Scientist: The site on this UspA domain-containing protein mixes acidic and basic side chains with patches of hydrophobic surface. How does a nanobody cover the greasy parts without stranding charged groups away from water?

The target sequence is MAFKTLFLAHAPDADKEKHRSVIETKMYRLFSVVVKNQEEALEVCSDFVKKENIDSILLCPGFTNNDVGEIARSAGKNVAVSVARGDGPSSKVSLEARKREGYLSKRTKD

The starting nanobody is QVQLQESGGGLVQAGGSLRLSCAASGITLSDYNSAWYRQTPGKQRERIAIIFLTGLIRYVDSVKGRFTISRDDAKNTMYLQMNSLIPEDTAVYYCNLGFSTYLEIESFWGRGTQVTVSS

A model of the two together, with the target as the first chain:
Amino acid sequence: MAFKTLFLAHAPDADKEKHRSVIETKMYRLFSVVVKNQEEALEVCSDFVKKENIDSILLCPGFTNNDVGEIARSAGKNVAVSVARGDGPSSKVSLEARKREGYLSKRTKD
Amino acid sequence: QVQLQESGGGLVQAGGSLRLSCAASGITLSDYNSAWYRQTPGKQRERIAIIFLTGLIRYVDSVKGRFTISRDDAKNTMYLQMNSLIPEDTAVYYCNLGFSTYLEIESFWGRGTQVTVSS
């Protein structure tokens, strides 16, 4: 009996079966999964909504408005969906860091 | 004991249609993601269609508009309707039931059925 959140983030080299964790308190359960693309995100959401009965999904800024909409429609009316958004200057900093690490050269699978 | 049995494969001319079936016993289809995969020699299995646990249906681009996945819960059977077949669709087709969460990972496979599309 806990409030349950699924957090999703992207990485181009993610393996959704390996790159996952859980943090628990008596009242809260936070699942985290790193996914490669939107198809994997939909699969993870489907599994956790149905098998873990999660109450909310939290999405990193890399999810587009269309991606968020697909997840929300798939998850149904009883699962909250929230997405983190940054401002313009902060997004520039993040973009430069991702360019430095080669993220953009691996984003072709969508 | 869980068993998945594919049927409906065979030889068909290009442009033709086939309907694959996957009958499940010892397991309830609606408790799992229901998927079809295919494999050609020397390549990894490719998931081509899935019904997610939430009911969302997804296809790979190469089969969109030609293939339709469906499920009959009363018969505990899933299907793949394959229309407008082309030689590139030649493969062994497998049904799969599975899900993966933090606490549980389950995956069950059928034996496979050969589909051969002649030109």

Colleague: Every structure and outcome we discuss is computed, not measured. Numbering runs sequentially along each chain, without an antibody scheme. The binder's CDR2 loop lies on the target helix bearing Leu42 and Ser46, while CDR3 reaches target Arg20, Phe31 and Phe48. Each mutant is compared with the reference, the best design so far.

Scientist: Does R58V reduce how well the binder holds onto the target?

Colleague: No, the predicted hold is about the same, so the reference stays. Arg58 in CDR2 forms salt bridges with target Glu39 and Glu70 and rests against Leu42. Valine keeps only a contact with Glu39, suggesting that those bridges add little net benefit.

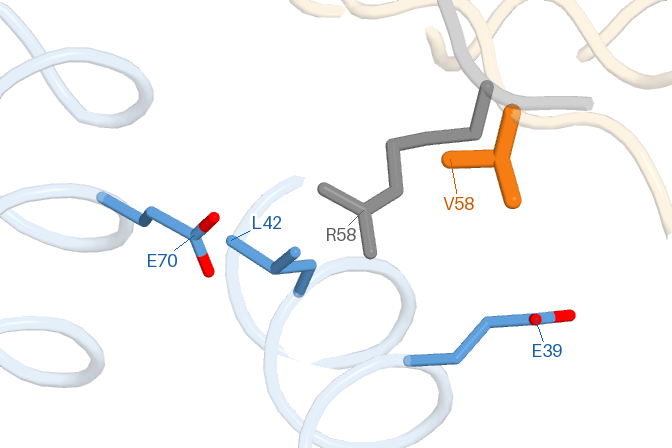
R58V beside target Glu39, Leu42 and Glu70, with the old side chain gray, the new one orange and target residues blue. Each close-up shows one of several predicted models, with close polar atoms joined by dashes; the text counts only contacts that most of the models share.

Scientist: Say what S100A does to the interaction.

Colleague: Nothing notable in the prediction, and it is not kept. Alanine at this CDR3 position loses serine's hydrogen bonds to target Glu17 and Arg20 but retains the backbone bond to Asp47. Binder Ile105 settles against target Glu17, which may compensate.

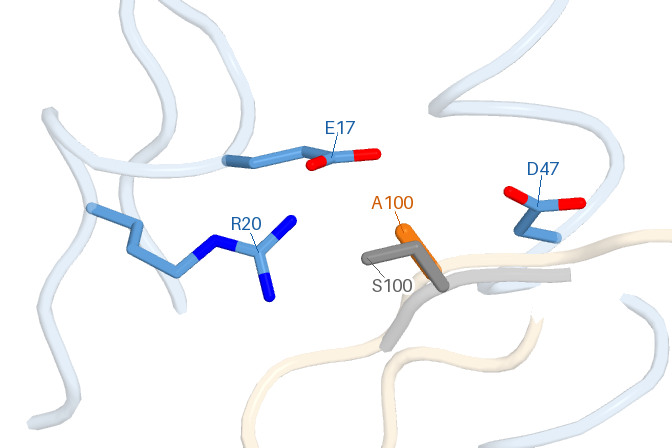
S100A with target Glu17, Arg20 and Asp47.

Scientist: Would you expect F52A with F99Y to help the binder engage?

Colleague: No, the pair should greatly hinder engagement. Phe52 in CDR2 covers target Leu42, Glu43 and Ser46, and Phe99 in CDR3 leans on target Lys51. The mutant has no reliable modelled placement. Alanine probably leaves a gap over the helix, though tyrosine's added hydroxyl could also contribute.

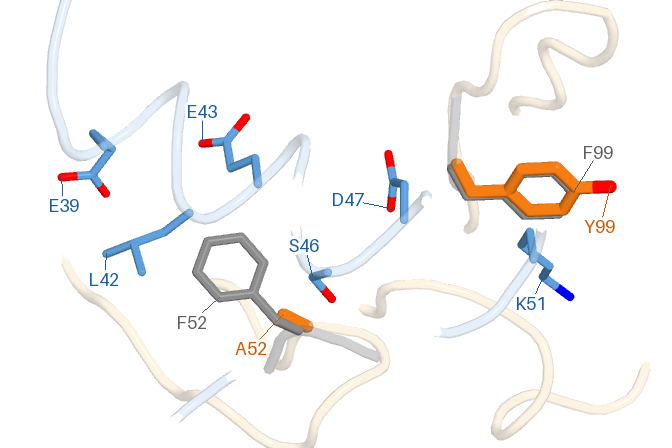
F52A and F99Y with target Leu42, Glu43, Ser46 and Lys51.

Scientist: Is the combination of F52W, L53I and L56M deleterious to binding?

Colleague: Yes, it is predicted to be severely deleterious. These CDR2 residues line the helix, with Leu53 against target Lys50 and Lys51 and Leu56 against target Leu42. The new contacts are uncertain, but tryptophan's bulk or isoleucine's branching near the backbone might spoil a close fit.

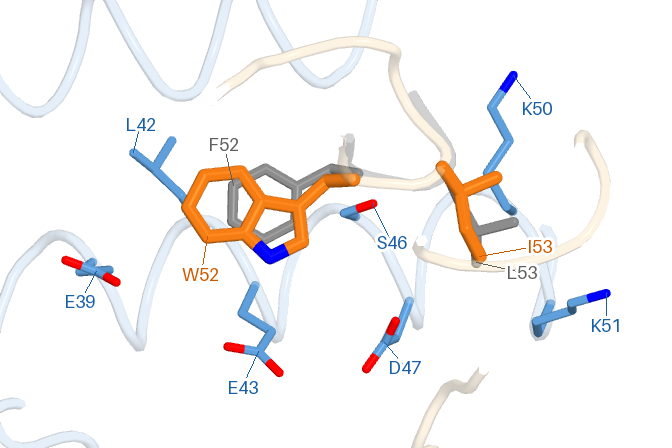
F52W and L53I with target Leu42, Ser46, Lys50 and Lys51.

Scientist: Is the mutant carrying S100Y and Y102L worse at binding than the reference?

Colleague: Yes, it is predicted to be worse. Tyr102 in CDR3 ordinarily sits against target Ser21, Val22, Phe31 and Phe48. Leucine may fit that patch poorly, or a ring may crowd the polar spot held by binder Ser100. There is no dependable structure to distinguish these possibilities.

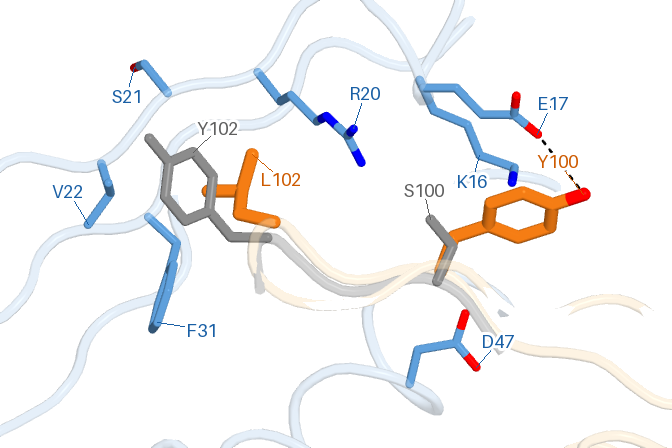
Y102L and S100Y with target Glu17, Arg20, Val22 and Phe31.

Scientist: Do I50L, L53V and L103F together weaken the hold?

Colleague: Yes, the computed hold is greatly reduced. Binder Ile50 and Leu103 only graze target Glu39 and Glu52, respectively, whereas Leu53 lies against the target lysines and makes a backbone hydrogen bond to Ser46. Shortening it is a plausible cause, but the mutant's placement is unresolved and any of the substitutions could matter.

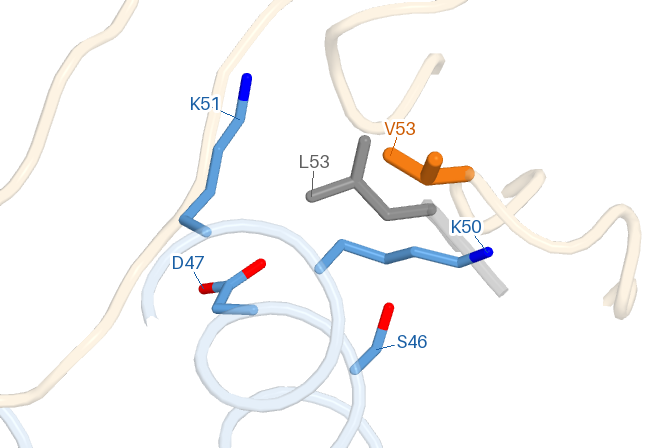
L53V, laid onto the earlier design's pose, with target Ser46, Lys50 and Lys51.

Scientist: What does L103G do to the interaction?

Colleague: Nothing notable; the modelled interaction holds, and the reference is unchanged. This CDR3 leucine merely brushes target Glu52, and glycine makes no lasting contact. The side chain appears dispensable.

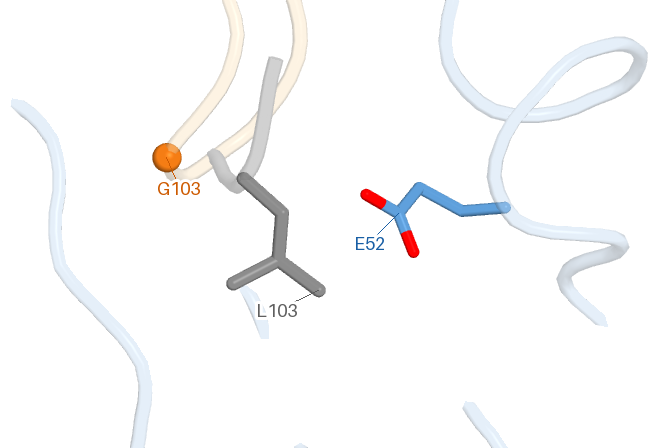
L103G beside target Glu52.

Scientist: Would you expect L53F, F99I and I105V to help engagement?

Colleague: No, they should hinder it badly. Binder Leu53 and Phe99 both touch target Lys51, while Ile105 in CDR3 hardly reaches target Glu17. Lysine's hydrocarbon stem offers a surface for packing, and reshaping its partners may disrupt that fit, although no trustworthy pose emerges to show it.

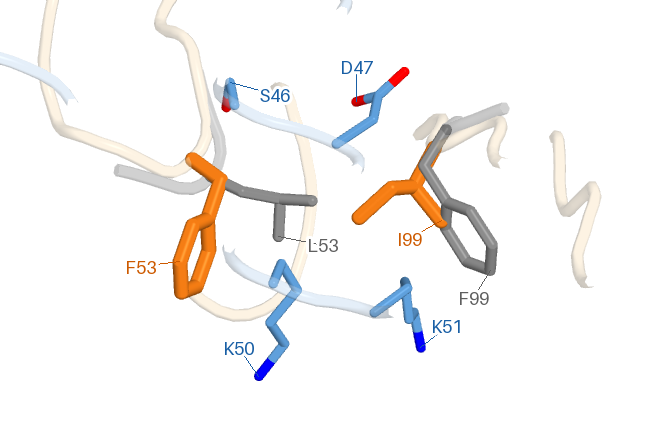
L53F and F99I with target Ser46, Lys50 and Lys51.

Scientist: Is R58K deleterious to binding?

Colleague: No, it is predicted to be neutral, and arginine stays. Lysine preserves the salt bridge to target Glu70 but gives up Glu39 and Leu42. Together with the valine result, this suggests a tolerant position.

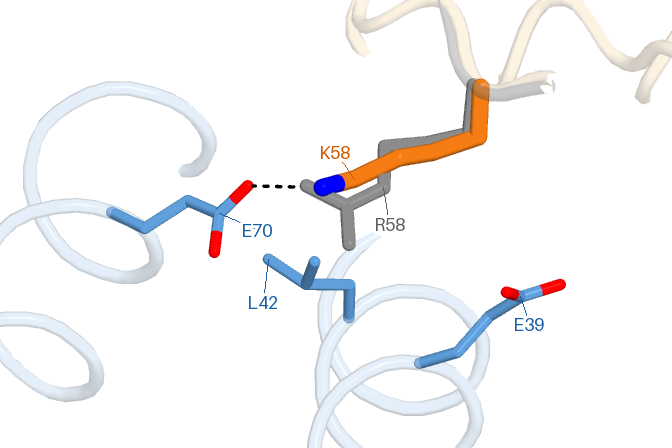
R58K with target Glu39, Leu42 and Glu70.

Scientist: Is the mutant with F52P and L56I worse than the reference?

Colleague: Yes, its predicted binding is far worse. Both original side chains touch target Leu42, and the mutant cannot be placed with confidence. Proline removes the aromatic surface and constrains the backbone, so it might distort CDR2, but its effect is not separated from isoleucine's.

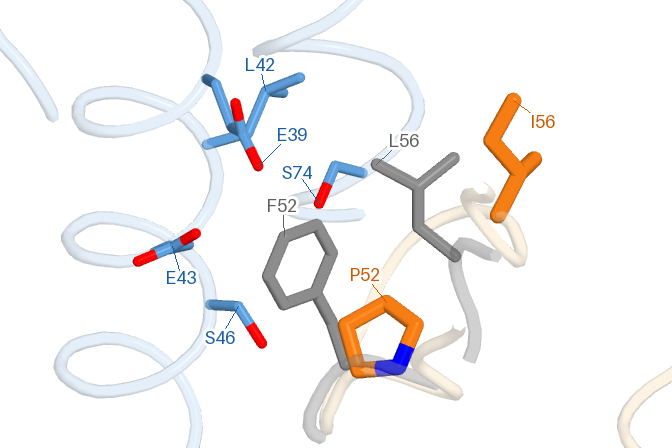
F52P and L56I with target Leu42, Glu43 and Ser46.

Scientist: Does L56Y reduce the binder's hold?

Colleague: No, the expected hold is essentially unaffected, so leucine remains. Tyrosine leaves target Leu42 to lie against Glu70, Arg73 and Ser74, hydrogen bonding to Glu70. Elsewhere, binder Asn33 gains a hydrogen bond to target Ser46, while binder Thr101 loses its bond to target Glu52. The gains and losses may cancel.

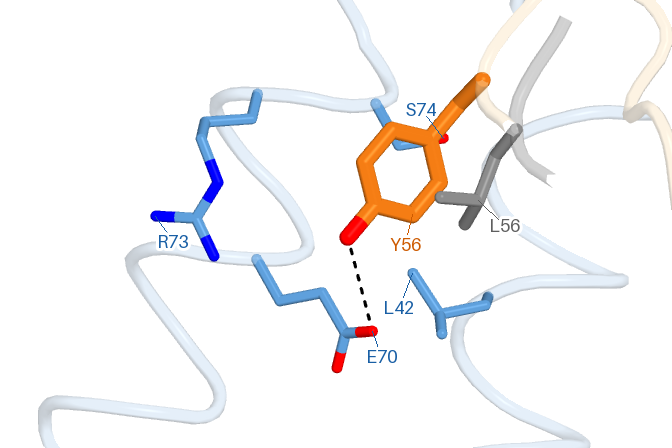
L56Y with target Leu42, Glu70, Arg73 and Ser74.

Scientist: Say what N33S, S100D and Y102H do to the interaction.

Colleague: They loosen it in the prediction, leaving no clear bound arrangement. Asn33 in CDR1 hydrogen bonds to target Asp47, and serine may fall short. Aspartate would bring negative charge near target Glu17 and Asp47, while histidine offers the target's phenylalanines a smaller, more polar ring. Any of these could contribute.

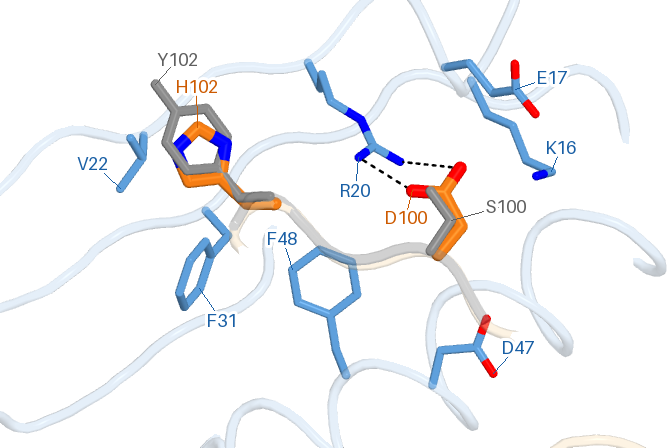
Y102H and S100D with target Glu17, Phe31, Asp47 and Phe48.

Scientist: Should I50K with L53Q help the binder engage?

Colleague: No, the pair is expected to hinder engagement. Lysine might seem suited to nearby target Glu39, but no reliable pose supports a salt bridge. Glutamine puts a polar amide where leucine lies along target Lys50 and Lys51, possibly weakening that packing. The starting design is still the reference.

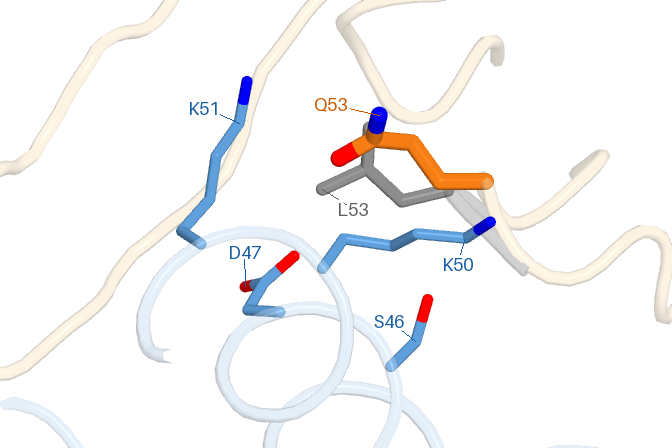
L53Q with target Ser46, Lys50 and Lys51.

Scientist: Is G98R deleterious to binding?

Colleague: No, it is predicted to be advantageous, and this mutant becomes the reference. Gly98 in CDR3 has no steady contact, whereas arginine lightly touches target Glu17 and Glu43. Binder Ser100 trades its hydrogen bond to Glu17 for simple packing, and binder Thr101 loses contact with target Asp47. Those shifts hardly explain the gain; attraction to the acidic neighbourhood may.

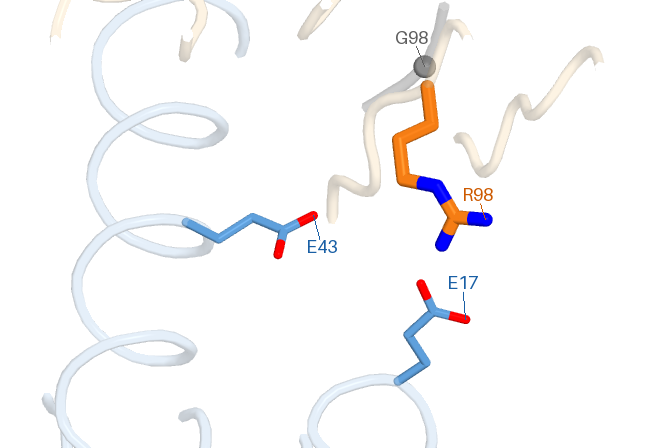
G98R with target Glu17 and Glu43.

Scientist: Is the I105R mutant worse at binding than this new reference?

Colleague: No, it is predicted to be better, and it is carried forward. Where isoleucine only skims target Glu17, arginine lies against it, forms a salt bridge and hydrogen bonds to its backbone. Binder Ser100 also regains its bond to Glu17, and binder Asn33 adds one to target Ser46. A long, positive side chain seems well matched to this acidic loop residue.

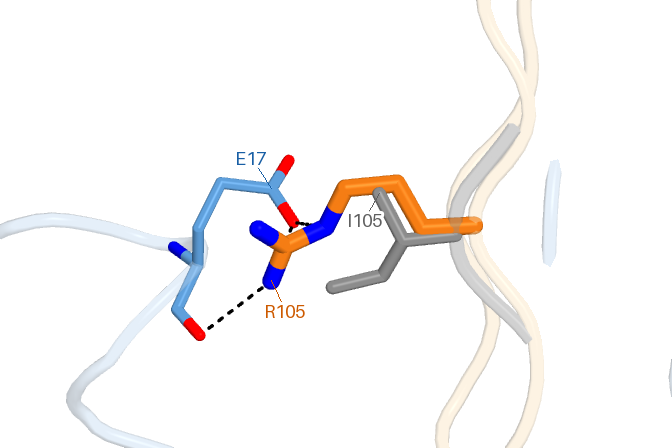
I105R beside target Glu17.

Scientist: Do G55D, L56M and Y102I reduce the hold?

Colleague: No, the modelled hold becomes firmer, and all three join the reference. Asp55 in CDR2, like the glycine, has no stable target contact. Flexible Met56 keeps target Leu42 and Ser74 and adds Glu70. Ile102 stays on target Val22, Phe31 and Phe48, exchanging Ser21 for Arg20. Better packing is plausible, but no single substitution can take the credit.

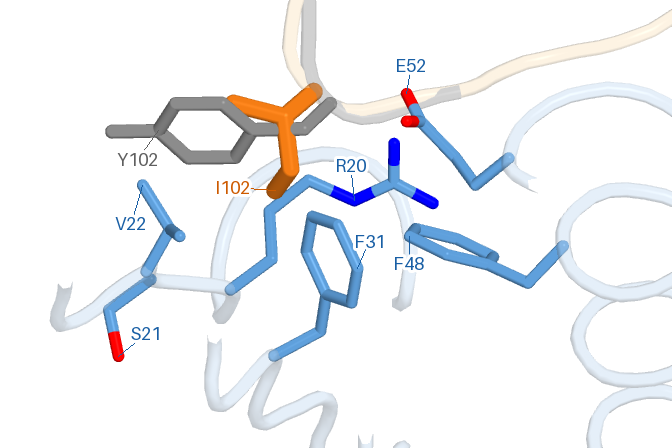
Y102I with target Arg20, Ser21, Val22, Phe31 and Phe48.

Scientist: What do F52L and L103G do to the interaction?

Colleague: They tighten the predicted interaction, and both are kept. Leu52 covers target Leu42, Glu43 and Ser46 just as phenylalanine does, and binder Met56 now reaches target Arg73. Position 103 has no persistent contact before or after. Leucine may fit the helix more comfortably, but L103G is known to be neutral only in the starting design, so it may contribute here.

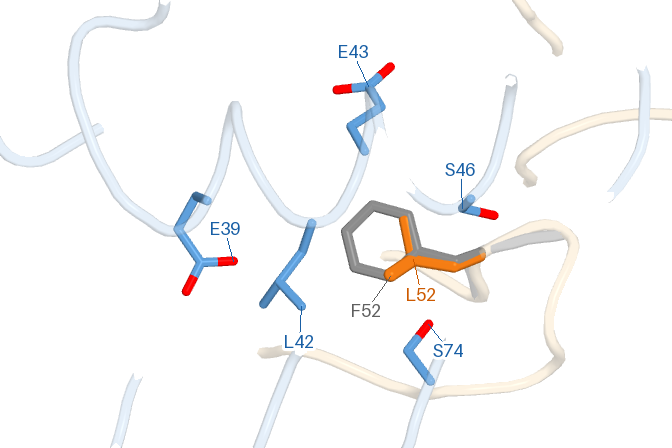
F52L with target Leu42, Glu43 and Ser46.

Scientist: Would you expect L53Y, T54Q and S100Q to help?

Colleague: No, they should hinder engagement severely. Tyr53 picks up target Val49 but loses Lys51. Gln54 in CDR2 touches target Ser74 and Gly76, giving up threonine's backbone hydrogen bond to Ser46 and its hydrogen bond to Ser74. Gln100 still touches target Glu17 and Arg20 but no longer hydrogen bonds to them. The larger side chains seem to disrupt closely spaced polar contacts.

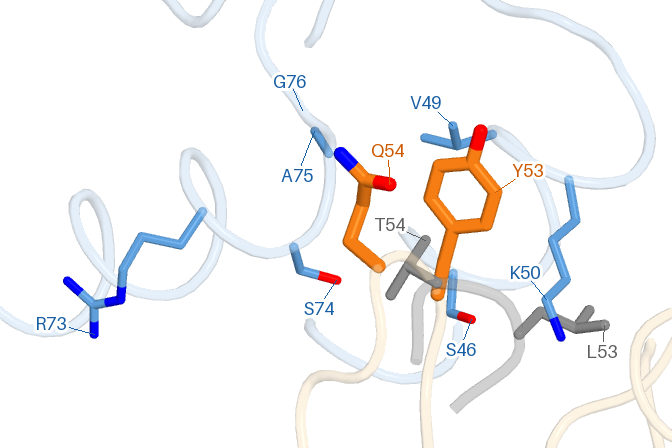
L53Y and T54Q with target Ser46, Val49, Lys50, Ser74 and Gly76.

Scientist: Is L53Y with I102V deleterious?

Colleague: Yes, strongly so in the prediction, and the reference stands. Tyrosine adds bulk where Leu53 meets target Ser46, Lys50 and Lys51, while valine shortens the side chain on target Arg20, Phe31 and Phe48. With no credible pose, crowding and lost packing remain guesses.

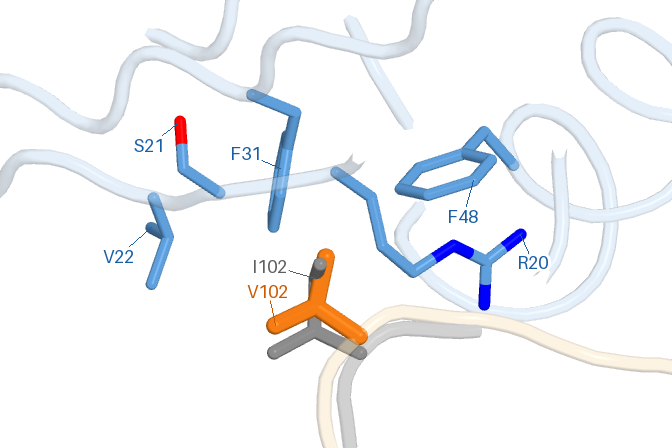
I102V with target Arg20, Phe31 and Phe48.

Scientist: Which design comes out best overall?

Colleague: The one carrying F52L, G55D, L56M, G98R, Y102I, L103G and I105R. Its predicted binding is far better than the starting design's, and its interface is modelled confidently.

Its sequence is QVQLQESGGGLVQAGGSLRLSCAASGITLSDYNSAWYRQTPGKQRERIAIILLTDMIRYVDSVKGRFTISRDDAKNTMYLQMNSLIPEDTAVYYCNLRFSTIGERESFWGRGTQVTVSS

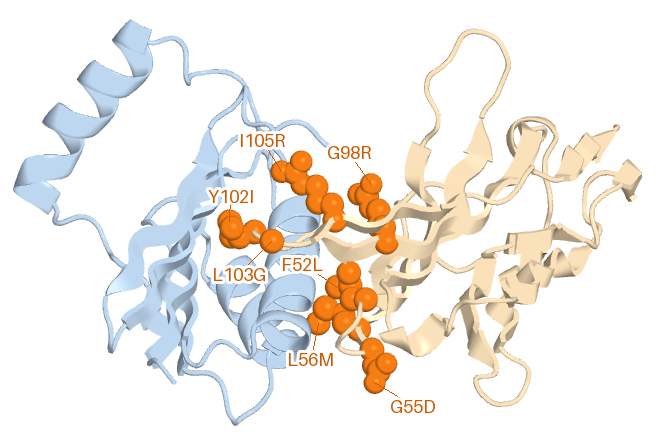
The whole final complex, with the target pale blue, the binder pale orange and side chains that differ from the start as orange spheres.

Scientist: So what does this target want from a binder?

Colleague: The predictions favor positive charge facing its acidic residues. Arginines at binder positions 98 and 105 each help as single substitutions, and in the final model they form salt bridges with target Glu43 and Glu17, respectively. Framework Arg47 pairs with target Glu39 and Glu43, although no mutant tests it. Not every salt bridge matters equally, since binder position 58 accepts valine.

They also favor medium-sized hydrophobic side chains: binder Leu52, Leu53 and Met56 on the helices, and Ile102 on the target's phenylalanines, with binder Phe99 retained against target Lys51. Among these, the binder's small polar Asn33, Thr54 and Ser100 supply hydrogen bonds, though alanine is tolerated at 100.

The changes to avoid are alanine, proline or tryptophan at binder position 52, bulk at 54, bulk or negative charge at 100, and leucine, histidine or valine at 102. Every mutant that replaces Leu53 also fares worse. These warnings all come from combined substitutions, so they mark risks without fixing individual blame.